# A Nanobody Against an IS110 Family Transposase: Design Review

## The problem posed by the site

The target is an IS110 family transposase from Actinomycetes, possibly one domain of the full protein. Transposases of this kind help mobile DNA elements move within genomes.

Target sequence: MSETAVTTQVVVLGVDTHQQTHHAAIAATDGRPLADREFPTTTAGYTQLWQWACGFGRVEDAAVESSASYGAGLTRMLTAEGVRVIEVNTPDLPRRYAHGKTDQ

The site is mostly helical and chemically mixed. Thr43, Tyr46 and Thr47 lie near the sulfur-containing Met77, while Trp50, Gln51 and Trp52 form a broader patch that is both aromatic and polar. Charge sits around this surface, with Arg37, Arg76 and Glu81 all within reach. A binder has to cover the greasy parts without leaving the polar and charged groups unsatisfied.

The binder is a nanobody, numbered here sequentially along the chain rather than by an antibody scheme.

Starting design: EVQLVESGGGLVQPGGSLRLSCTTSTSLSKLIAMGWYRQAPGKQRELVASITVDGGTYYADSMKGRFTISRDNARNTVFLEMNNLTTEDTAVYYCNAFEDTDSGGPKSYWGQGTQVTVSS

Predicted structure:
Amino acid sequence: MSETAVTTQVVVLGVDTHQQTHHAAIAATDGRPLADREFPTTTAGYTQLWQWACGFGRVEDAAVESSASYGAGLTRMLTAEGVRVIEVNTPDLPRRYAHGKTDQ
Amino acid sequence: EVQLVESGGGLVQPGGSLRLSCTTSTSLSKLIAMGWYRQAPGKQRELVASITVDGGTYYADSMKGRFTISRDNARNTVFLEMNNLTTEDTAVYYCNAFEDTDSGGPKSYWGQGTQVTVSS
């Protein structure tokens, strides 16, 4: 039935990084959106982003735009936490969840 | 290495209040983010509340309005004030902190946990 509670669910993280903010989105593995929130592009900001994301379930995969530039700090932290980070450098960001999930 | 020591847990009746404390071995100004997590038996650990070095707070939706995170820099202590407790708040509560490091980004530290039991 509905045995997949949000707190026990595996989730996918997507992050659209900019000079001053990271816009993060959480989705279920089937692509259903659960939440989104903006955090500052600072070490404190992306650390709280990680804390926030973990509140929805276990994060196994993340799609991060500009992971080598504005998202580099977040990407290093996610990798240290054991998350598989997928770099997204295309204008088709709305599809990043389905692509990353399907290729697992 | 940063040490975190939780205290303030115990047995409380439904509707009651508790204040948890987390004392750190270093200045709070060196800890870029601190938070409280909880884990009930058989459940995944979940974030309760978080506070950043610059004062930004986050609360999980189910705790908003009942719980307050705060800090006392002079005592190197972060608090979680919990009000209107229910049996569903029964869990081990863990303090967590992140120290910004030069070598690999934030490094996390965890306390050993303090038990909160809400029962009549």

In its modelled complex, Ile32 in CDR1 packed against the target's Thr43. In CDR2, Thr52 and Tyr58 covered Ala44, Gln48, Arg37 and Trp52. In CDR3, Phe98 and Pro106 reached Thr47, Trp50, Gln51, Tyr46 and Met77. The structures and effects described here are all computed, and although they are plausible, none has been tested by experiment.

## 1. I51Y with P106R

This variant carried two substitutions, I51Y in CDR2 and P106R in CDR3. Ile51 only grazed the target's Gln48, whereas Pro106 packed against Tyr46 and Met77. Predicted affinity decreased sharply, and the parent was kept. The model found no dependable arrangement for the variant, so its new contacts cannot be read. Putting a long, charged arginine where a compact proline had met greasy surface may have contributed, but the two changes cannot be separated here.

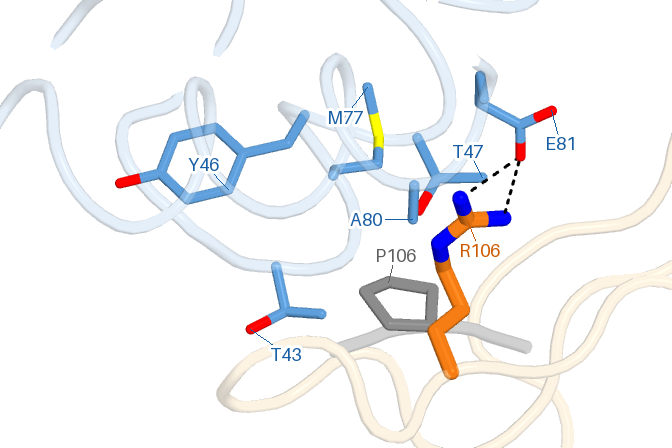
P106R, with the old side chain in gray, the new one in orange and target residues Thr43, Tyr46, Thr47, Met77, Ala80 and Glu81 in blue. Dashes in these pictures mark polar contacts in a single prediction; the text goes by what most predictions agree on, which may be fewer bonds.

## 2. I32F

The I32F substitution was in CDR1, where Ile32 packed on the target's Thr43. It was expected to hurt badly, so isoleucine stayed in the parent. Again no reliable pose emerged from which to read phenylalanine's contacts. A likely reason is size: the aromatic ring is bulkier than isoleucine and may not fit at this position.

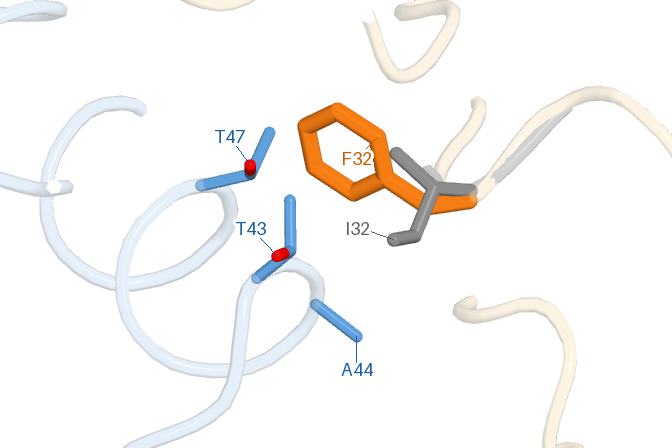
I32F, with the variant laid onto the earlier design's pose, near target residues Thr43, Ala44 and Thr47.

## 3. G105Y

The G105Y substitution was in CDR3, where Gly105 had no steady contact with the target. Predicted affinity increased, and G105Y was carried forward into the new parent. Tyr105 packed on the target's Arg76, Met77 and Ala80, and the backbone of neighboring Gly104 gained a hydrogen bond to Arg76. The probable benefit is that a large aromatic side chain covered surface that glycine, having no side chain, left open.

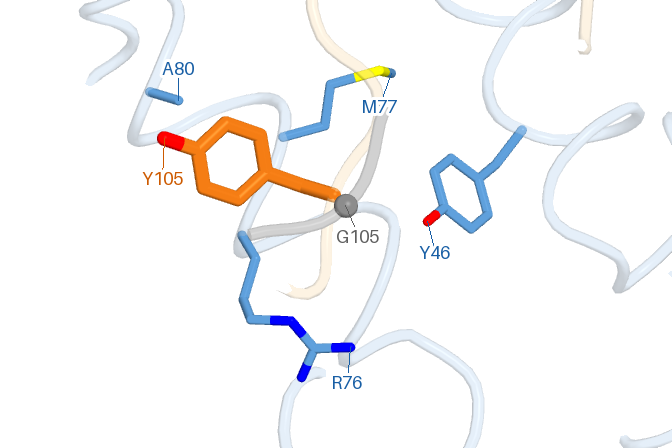
G105Y, near target residues Tyr46, Arg76, Met77 and Ala80.

## 4. G104Q with P106M

Here G104Q and P106M were made together, on either side of the new Tyr105. Gly104 had supplied the backbone hydrogen bond to the target's Arg76, and Pro106 packed on Thr43, Tyr46 and Met77. The pair was expected to hurt severely, and neither change was kept. No trustworthy pose was available to show what replaced those contacts. Methionine is greasy like proline but far more flexible, so lost rigidity is one possible cause, though G104Q could equally be involved.

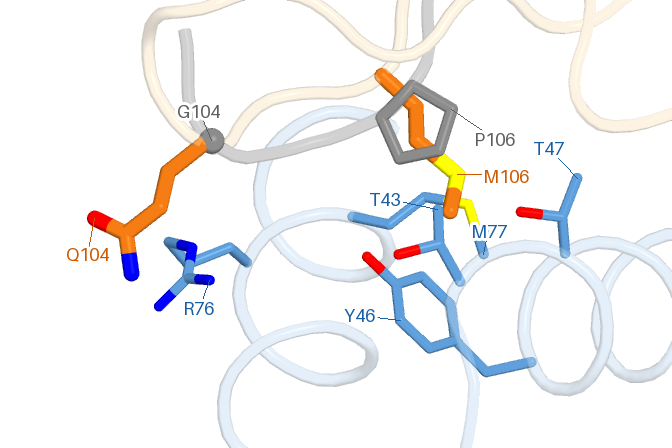
P106M and G104Q, with the variant laid onto the earlier design's pose, near target residues Thr43, Tyr46, Thr47, Arg76 and Met77.

## 5. T52M with F98Y

This variant combined T52M in CDR2 with F98Y in CDR3. Thr52 packed on the target's Ala44 and Gln48, while Phe98 packed on Thr47, Trp50, Gln51 and Met77. Predicted affinity increased, and both substitutions joined the parent.

Met52 now packed on Thr47 and Gln48. Tyr98 kept its packing on Thr47 and Met77, added Glu81, and formed hydrogen bonds to Trp50 and Glu81. The pose also shifted: the binder's Glu46 gained a hydrogen bond to Thr8, Leu47 packed on Cys54 and Ser50 packed on Gln51, while Ala33 lost Thr47 and Gln44 lost its contacts with Thr8 and Gln9. Tyrosine's added hydroxyl plausibly suited the polar groups beside this greasy patch, but the gain cannot be divided between the two changes.

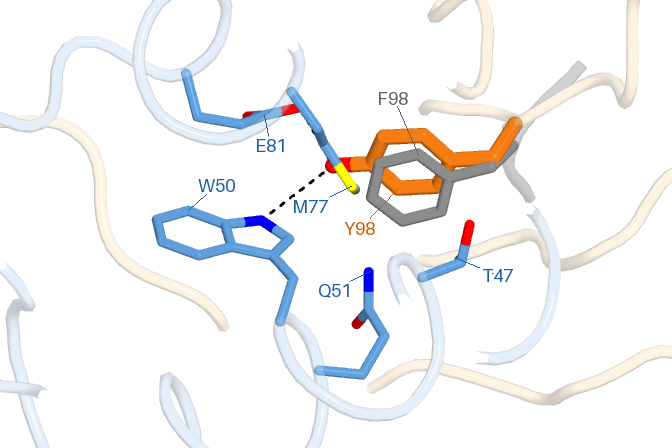
F98Y, near target residues Thr47, Trp50, Gln51, Met77 and Glu81.

## 6. P106S

P106S was made alone in CDR3, where Pro106 packed on the target's Thr43 and Met77. Predicted affinity decreased by a large margin, so proline remained. Ser106 formed a hydrogen bond to Thr47 but no longer packed on Thr43 or Met77, and nearby Tyr105 lost its packing on Gly73. The small polar side chain probably could not replace proline's greasy contact, or the stiffness proline gives the loop.

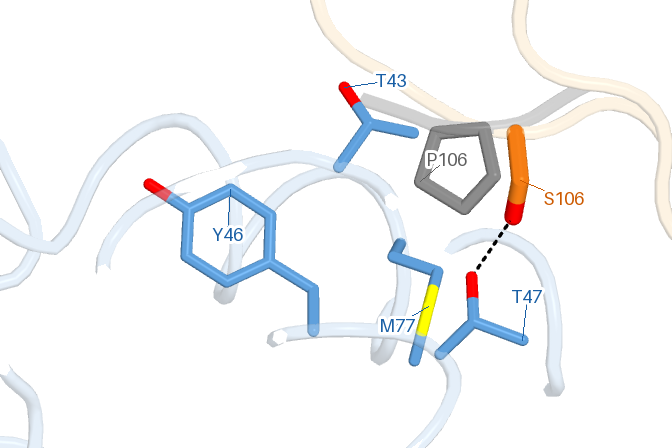
P106S, near target residues Thr43, Tyr46, Thr47 and Met77.

## 7. I32L

I32L returned to CDR1, where Ile32 now packed on the target's Thr43, Ala44 and Thr47. The substitution was expected to help, and Leu32 became part of the parent. It packed on the same three residues, so the contacts do not explain the gain. Leucine and isoleucine are equal in size and similarly greasy, differing only in where they branch, so a subtle difference in fit is the most that can be inferred.

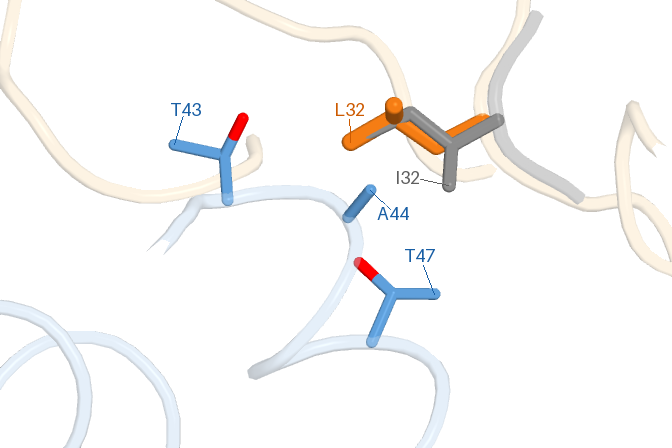
I32L, near target residues Thr43, Ala44 and Thr47.

## 8. G104D

G104D placed an acidic side chain in CDR3, where Gly104 made only marginal contact with the target's Thr43, Tyr46 and Gly73. Predicted affinity was essentially unchanged, and glycine was retained. Asp104 packed on Gly73 and formed a salt bridge with Arg76, but the binder's Asp100 lost its packing on Thr43. The new charge pairing may have been offset by that loss and by the cost of stripping water from charged groups.

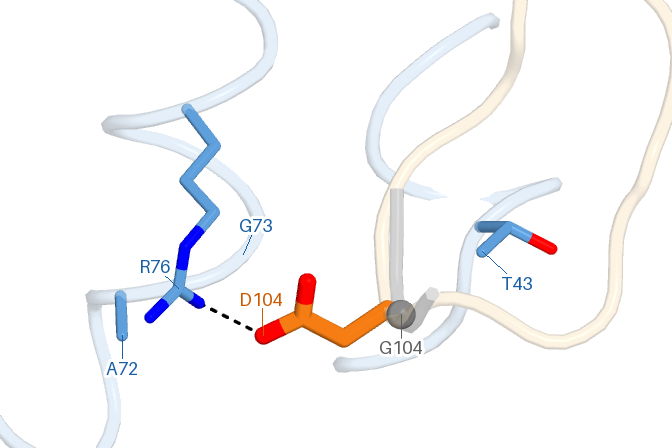
G104D, near target residues Thr43, Ala72, Gly73 and Arg76.

## 9. P106I

P106I replaced proline with another greasy residue at the position packing on the target's Thr43 and Met77. It was expected to hurt greatly, and the parent did not change. The model gave no dependable pose, leaving isoleucine's contacts unknown. Because isoleucine is amply greasy, the result suggests that proline's restraint on the backbone matters here, not just its oiliness.

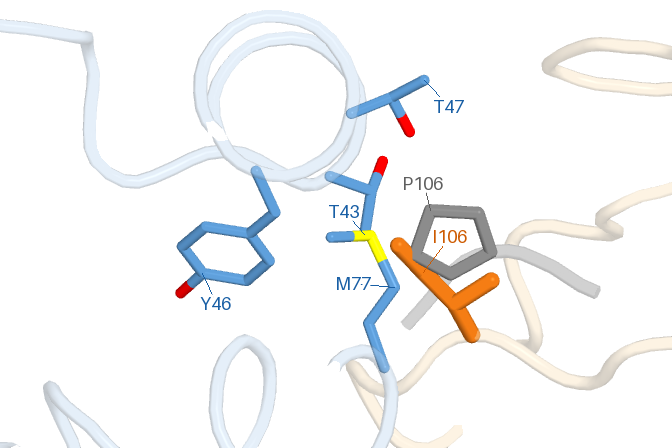
P106I, near target residues Thr43, Tyr46, Thr47 and Met77.

## 10. Y98R with P106L

Two CDR3 substitutions, Y98R and P106L, were tried together. Tyr98 packed on the target's Thr47, Trp50, Met77 and Glu81 and formed hydrogen bonds to Trp50 and Glu81; Pro106 packed on Thr43 and Met77. Predicted affinity fell steeply, and both original residues stayed. The variant's contacts could not be resolved with any confidence. Arginine could in principle pair with Glu81, but it lacks tyrosine's aromatic ring, and P106L removed the proline at the same time, so the blame cannot be assigned.

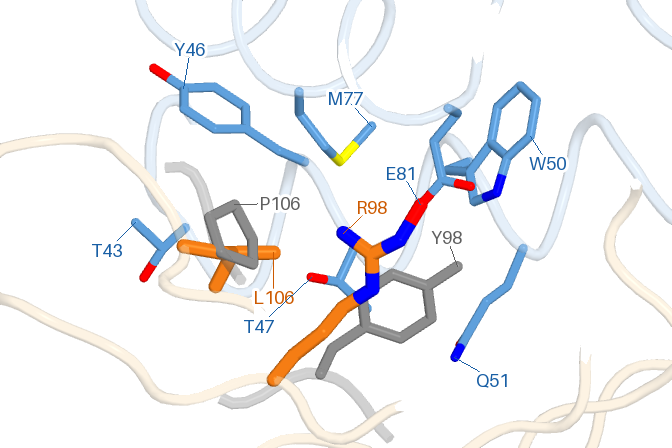
Y98R and P106L, near target residues Thr43, Tyr46, Thr47, Trp50, Gln51, Met77 and Glu81.

## 11. G56E

G56E was in CDR2, where Gly56 had no lasting contact with the target. Little change in affinity was predicted, and the substitution was not adopted. Glu56 did form a salt bridge with Arg37 and a hydrogen bond to Gln48. These interactions look favorable on paper, but their benefit may have been cancelled by the cost of removing water from the charged groups.

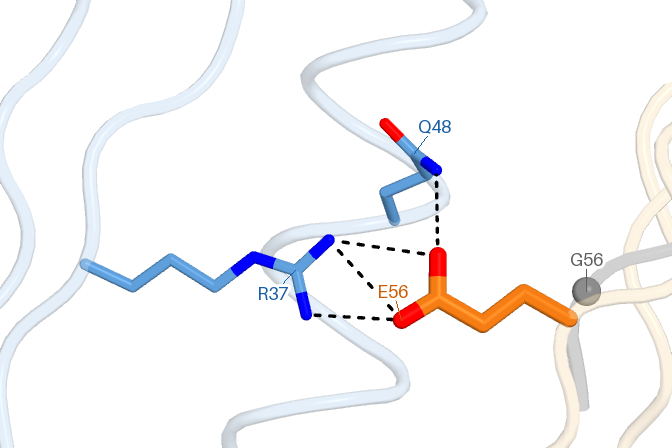
G56E, near target residues Arg37 and Gln48.

## 12. G104D with P106I

This variant joined G104D and P106I in CDR3. Gly104 lay at the margin of Thr43, Tyr46 and Gly73 on the target, while Pro106 packed on Thr43 and Met77. The combination was expected to hurt strongly, and the parent was kept. The pose moved, leaving neither Asp104 nor Ile106 in steady contact with the target; Tyr37 lost its hydrogen bond to Trp50, and Tyr105 its packing on Met77. G104D alone had been nearly neutral and P106I alone very costly, so the loss of proline is the likelier cause.

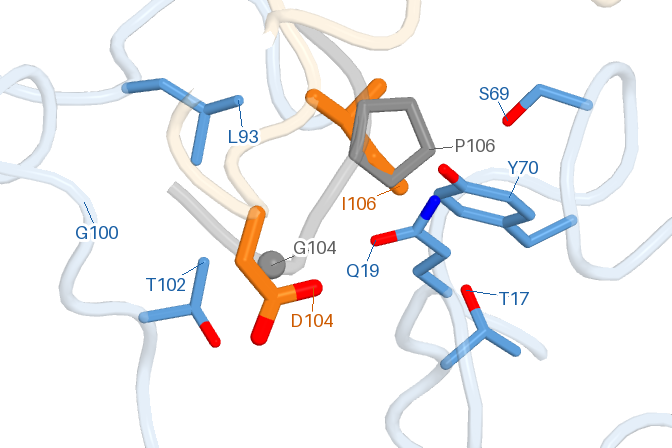
P106I and G104D, with the old binder laid onto the new pose, near target residues Thr17, Gln19, Ser69, Tyr70, Leu93, Gly100 and Thr102.

## 13. D102G

D102G was in CDR3, at a residue with no steady target contact. Predicted affinity barely moved, and Asp102 was retained. Gly102 made no steady contact either, although nearby Asp100 lost its hydrogen bond to the target's Thr43. The near-neutral result fits a position that does not itself touch the target.

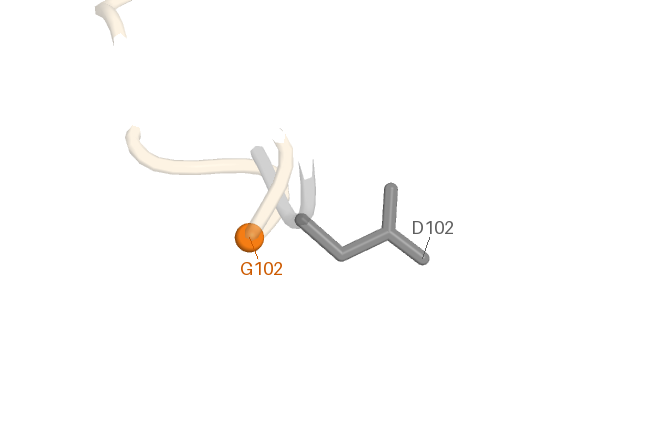
D102G, with no target residue close enough to be drawn.

## 14. T101V with G104D

T101V and G104D were paired in CDR3. Thr101 had no steady contact with the target, and Gly104 made only marginal ones. The pair was predicted to leave affinity about where it was, so neither change was carried forward. Val101 still made no steady contact. Asp104 packed on Gly73 and Arg76 and formed a salt bridge with Arg76, while Asp100 again lost its packing on Thr43. The outcome matched that of G104D alone, suggesting that T101V added little.

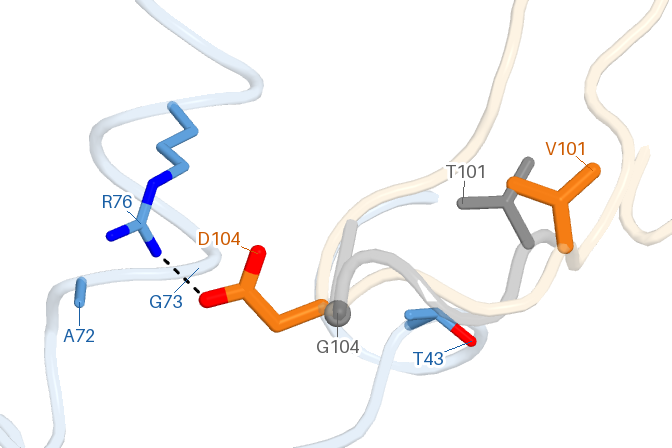
G104D and T101V, near target residues Thr43, Ala72, Gly73 and Arg76.

## 15. P106F

P106F put an aromatic residue where Pro106 packed on the target's Thr43 and Met77. Predicted affinity decreased drastically, and proline stayed once more. No reliable pose showed where the ring would go. Phenylalanine is greasy but bulkier than proline and does not restrain the backbone in the same way; either difference could account for the loss.

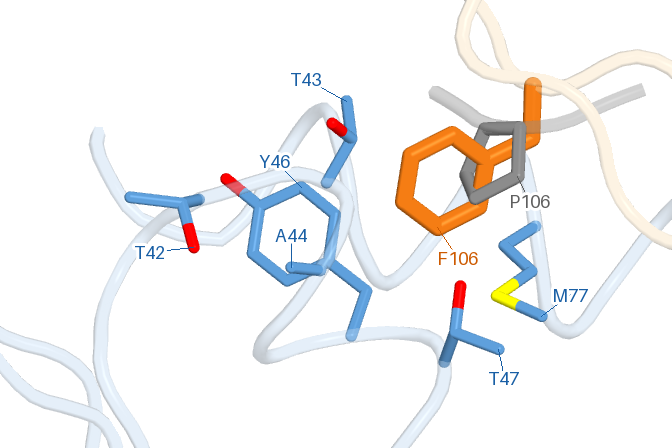
P106F, with the variant laid onto the earlier design's pose, near target residues Thr42, Thr43, Ala44, Tyr46, Thr47 and Met77.

## 16. Y105D

Y105D replaced the CDR3 tyrosine that packed on the target's Gly73, Arg76 and Met77. The substitution was expected to hurt, though less severely than the changes at Pro106, and Tyr105 was kept. Asp105 packed on Arg76 and formed a salt bridge with it, but contact with Gly73 and Met77 disappeared. Elsewhere, Tyr37 lost its hydrogen bond to Trp50, while Glu88 gained packing on Val6. The charge pairing probably did not make up for the broad aromatic surface.

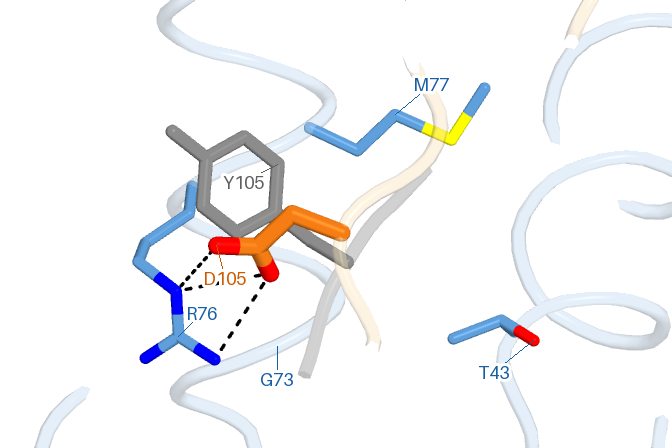
Y105D, near target residues Thr43, Gly73, Arg76 and Met77.

## 17. Y58I with G104D

The variant combined Y58I in CDR2 with G104D in CDR3. Tyr58 formed a hydrogen bond to the target's Arg37 and packed on Gln51 and Trp52; Gly104 touched its neighbors only lightly. Predicted affinity was roughly the same, and the parent stood. Ile58 kept the packing but lost the hydrogen bond. Asp104 packed on Gly73 and Arg76 and formed a salt bridge with Arg76, while Tyr37 lost its hydrogen bond to Trp50 and Asp100 its packing on Thr43. The greasy contact retained by isoleucine may explain why the change was tolerated.

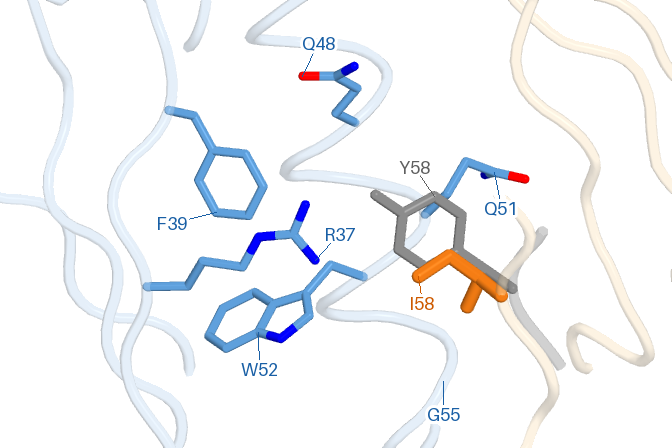
Y58I, near target residues Arg37, Phe39, Gln48, Gln51, Trp52 and Gly55.

## The final design

The best design carried four substitutions relative to the start: I32L, T52M, F98Y and G105Y. Its predicted affinity was much higher than the starting design's, and its modelled interface was confident.

Final design: EVQLVESGGGLVQPGGSLRLSCTTSTSLSKLLAMGWYRQAPGKQRELVASIMVDGGTYYADSMKGRFTISRDNARNTVFLEMNNLTTEDTAVYYCNAYEDTDSGYPKSYWGQGTQVTVSS

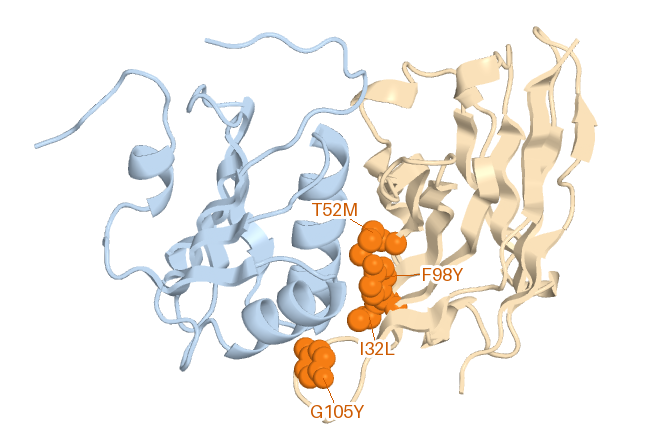
The whole final complex, with the target in pale blue, the binder in pale orange and the side chains that differ from the start shown as orange spheres.

## What this target wants from a binder

The predictions favor a CDR3 that presents aromatic surface with some polar character. Position 105 calls for a large aromatic residue: tyrosine improved on glycine, and aspartate was worse despite its salt bridge with Arg76. At position 98, tyrosine combined packing on Thr47, Trp50 and Met77 with hydrogen bonds to Trp50 and Glu81. Its gain arrived together with T52M, however, so the evidence for each is shared.

Position 106 is best left as proline. Serine, isoleucine and phenylalanine each cost a great deal on their own, and arginine, methionine and leucine failed in combinations. Since neither polar nor greasy replacements worked, proline's rigidity is the most consistent explanation.

In CDR1, position 32 favors a compact greasy side chain against Thr43, Ala44 and Thr47. Leucine was preferred over isoleucine, while phenylalanine, tried in an earlier parent, was strongly disfavored.

In CDR2, methionine at position 52 is a reasonable choice, with the doubt already noted. Position 58 seems to need packing on Gln51 and Trp52 more than its hydrogen bond to Arg37, although isoleucine was tested there only alongside G104D.

Finally, new charge pairs are a poor guide by themselves. Acidic residues at positions 56 and 104 reached Arg37 and Arg76 with little predicted benefit. The predictions favor keeping the proline and the aromatic contacts before pursuing salt bridges at the edge.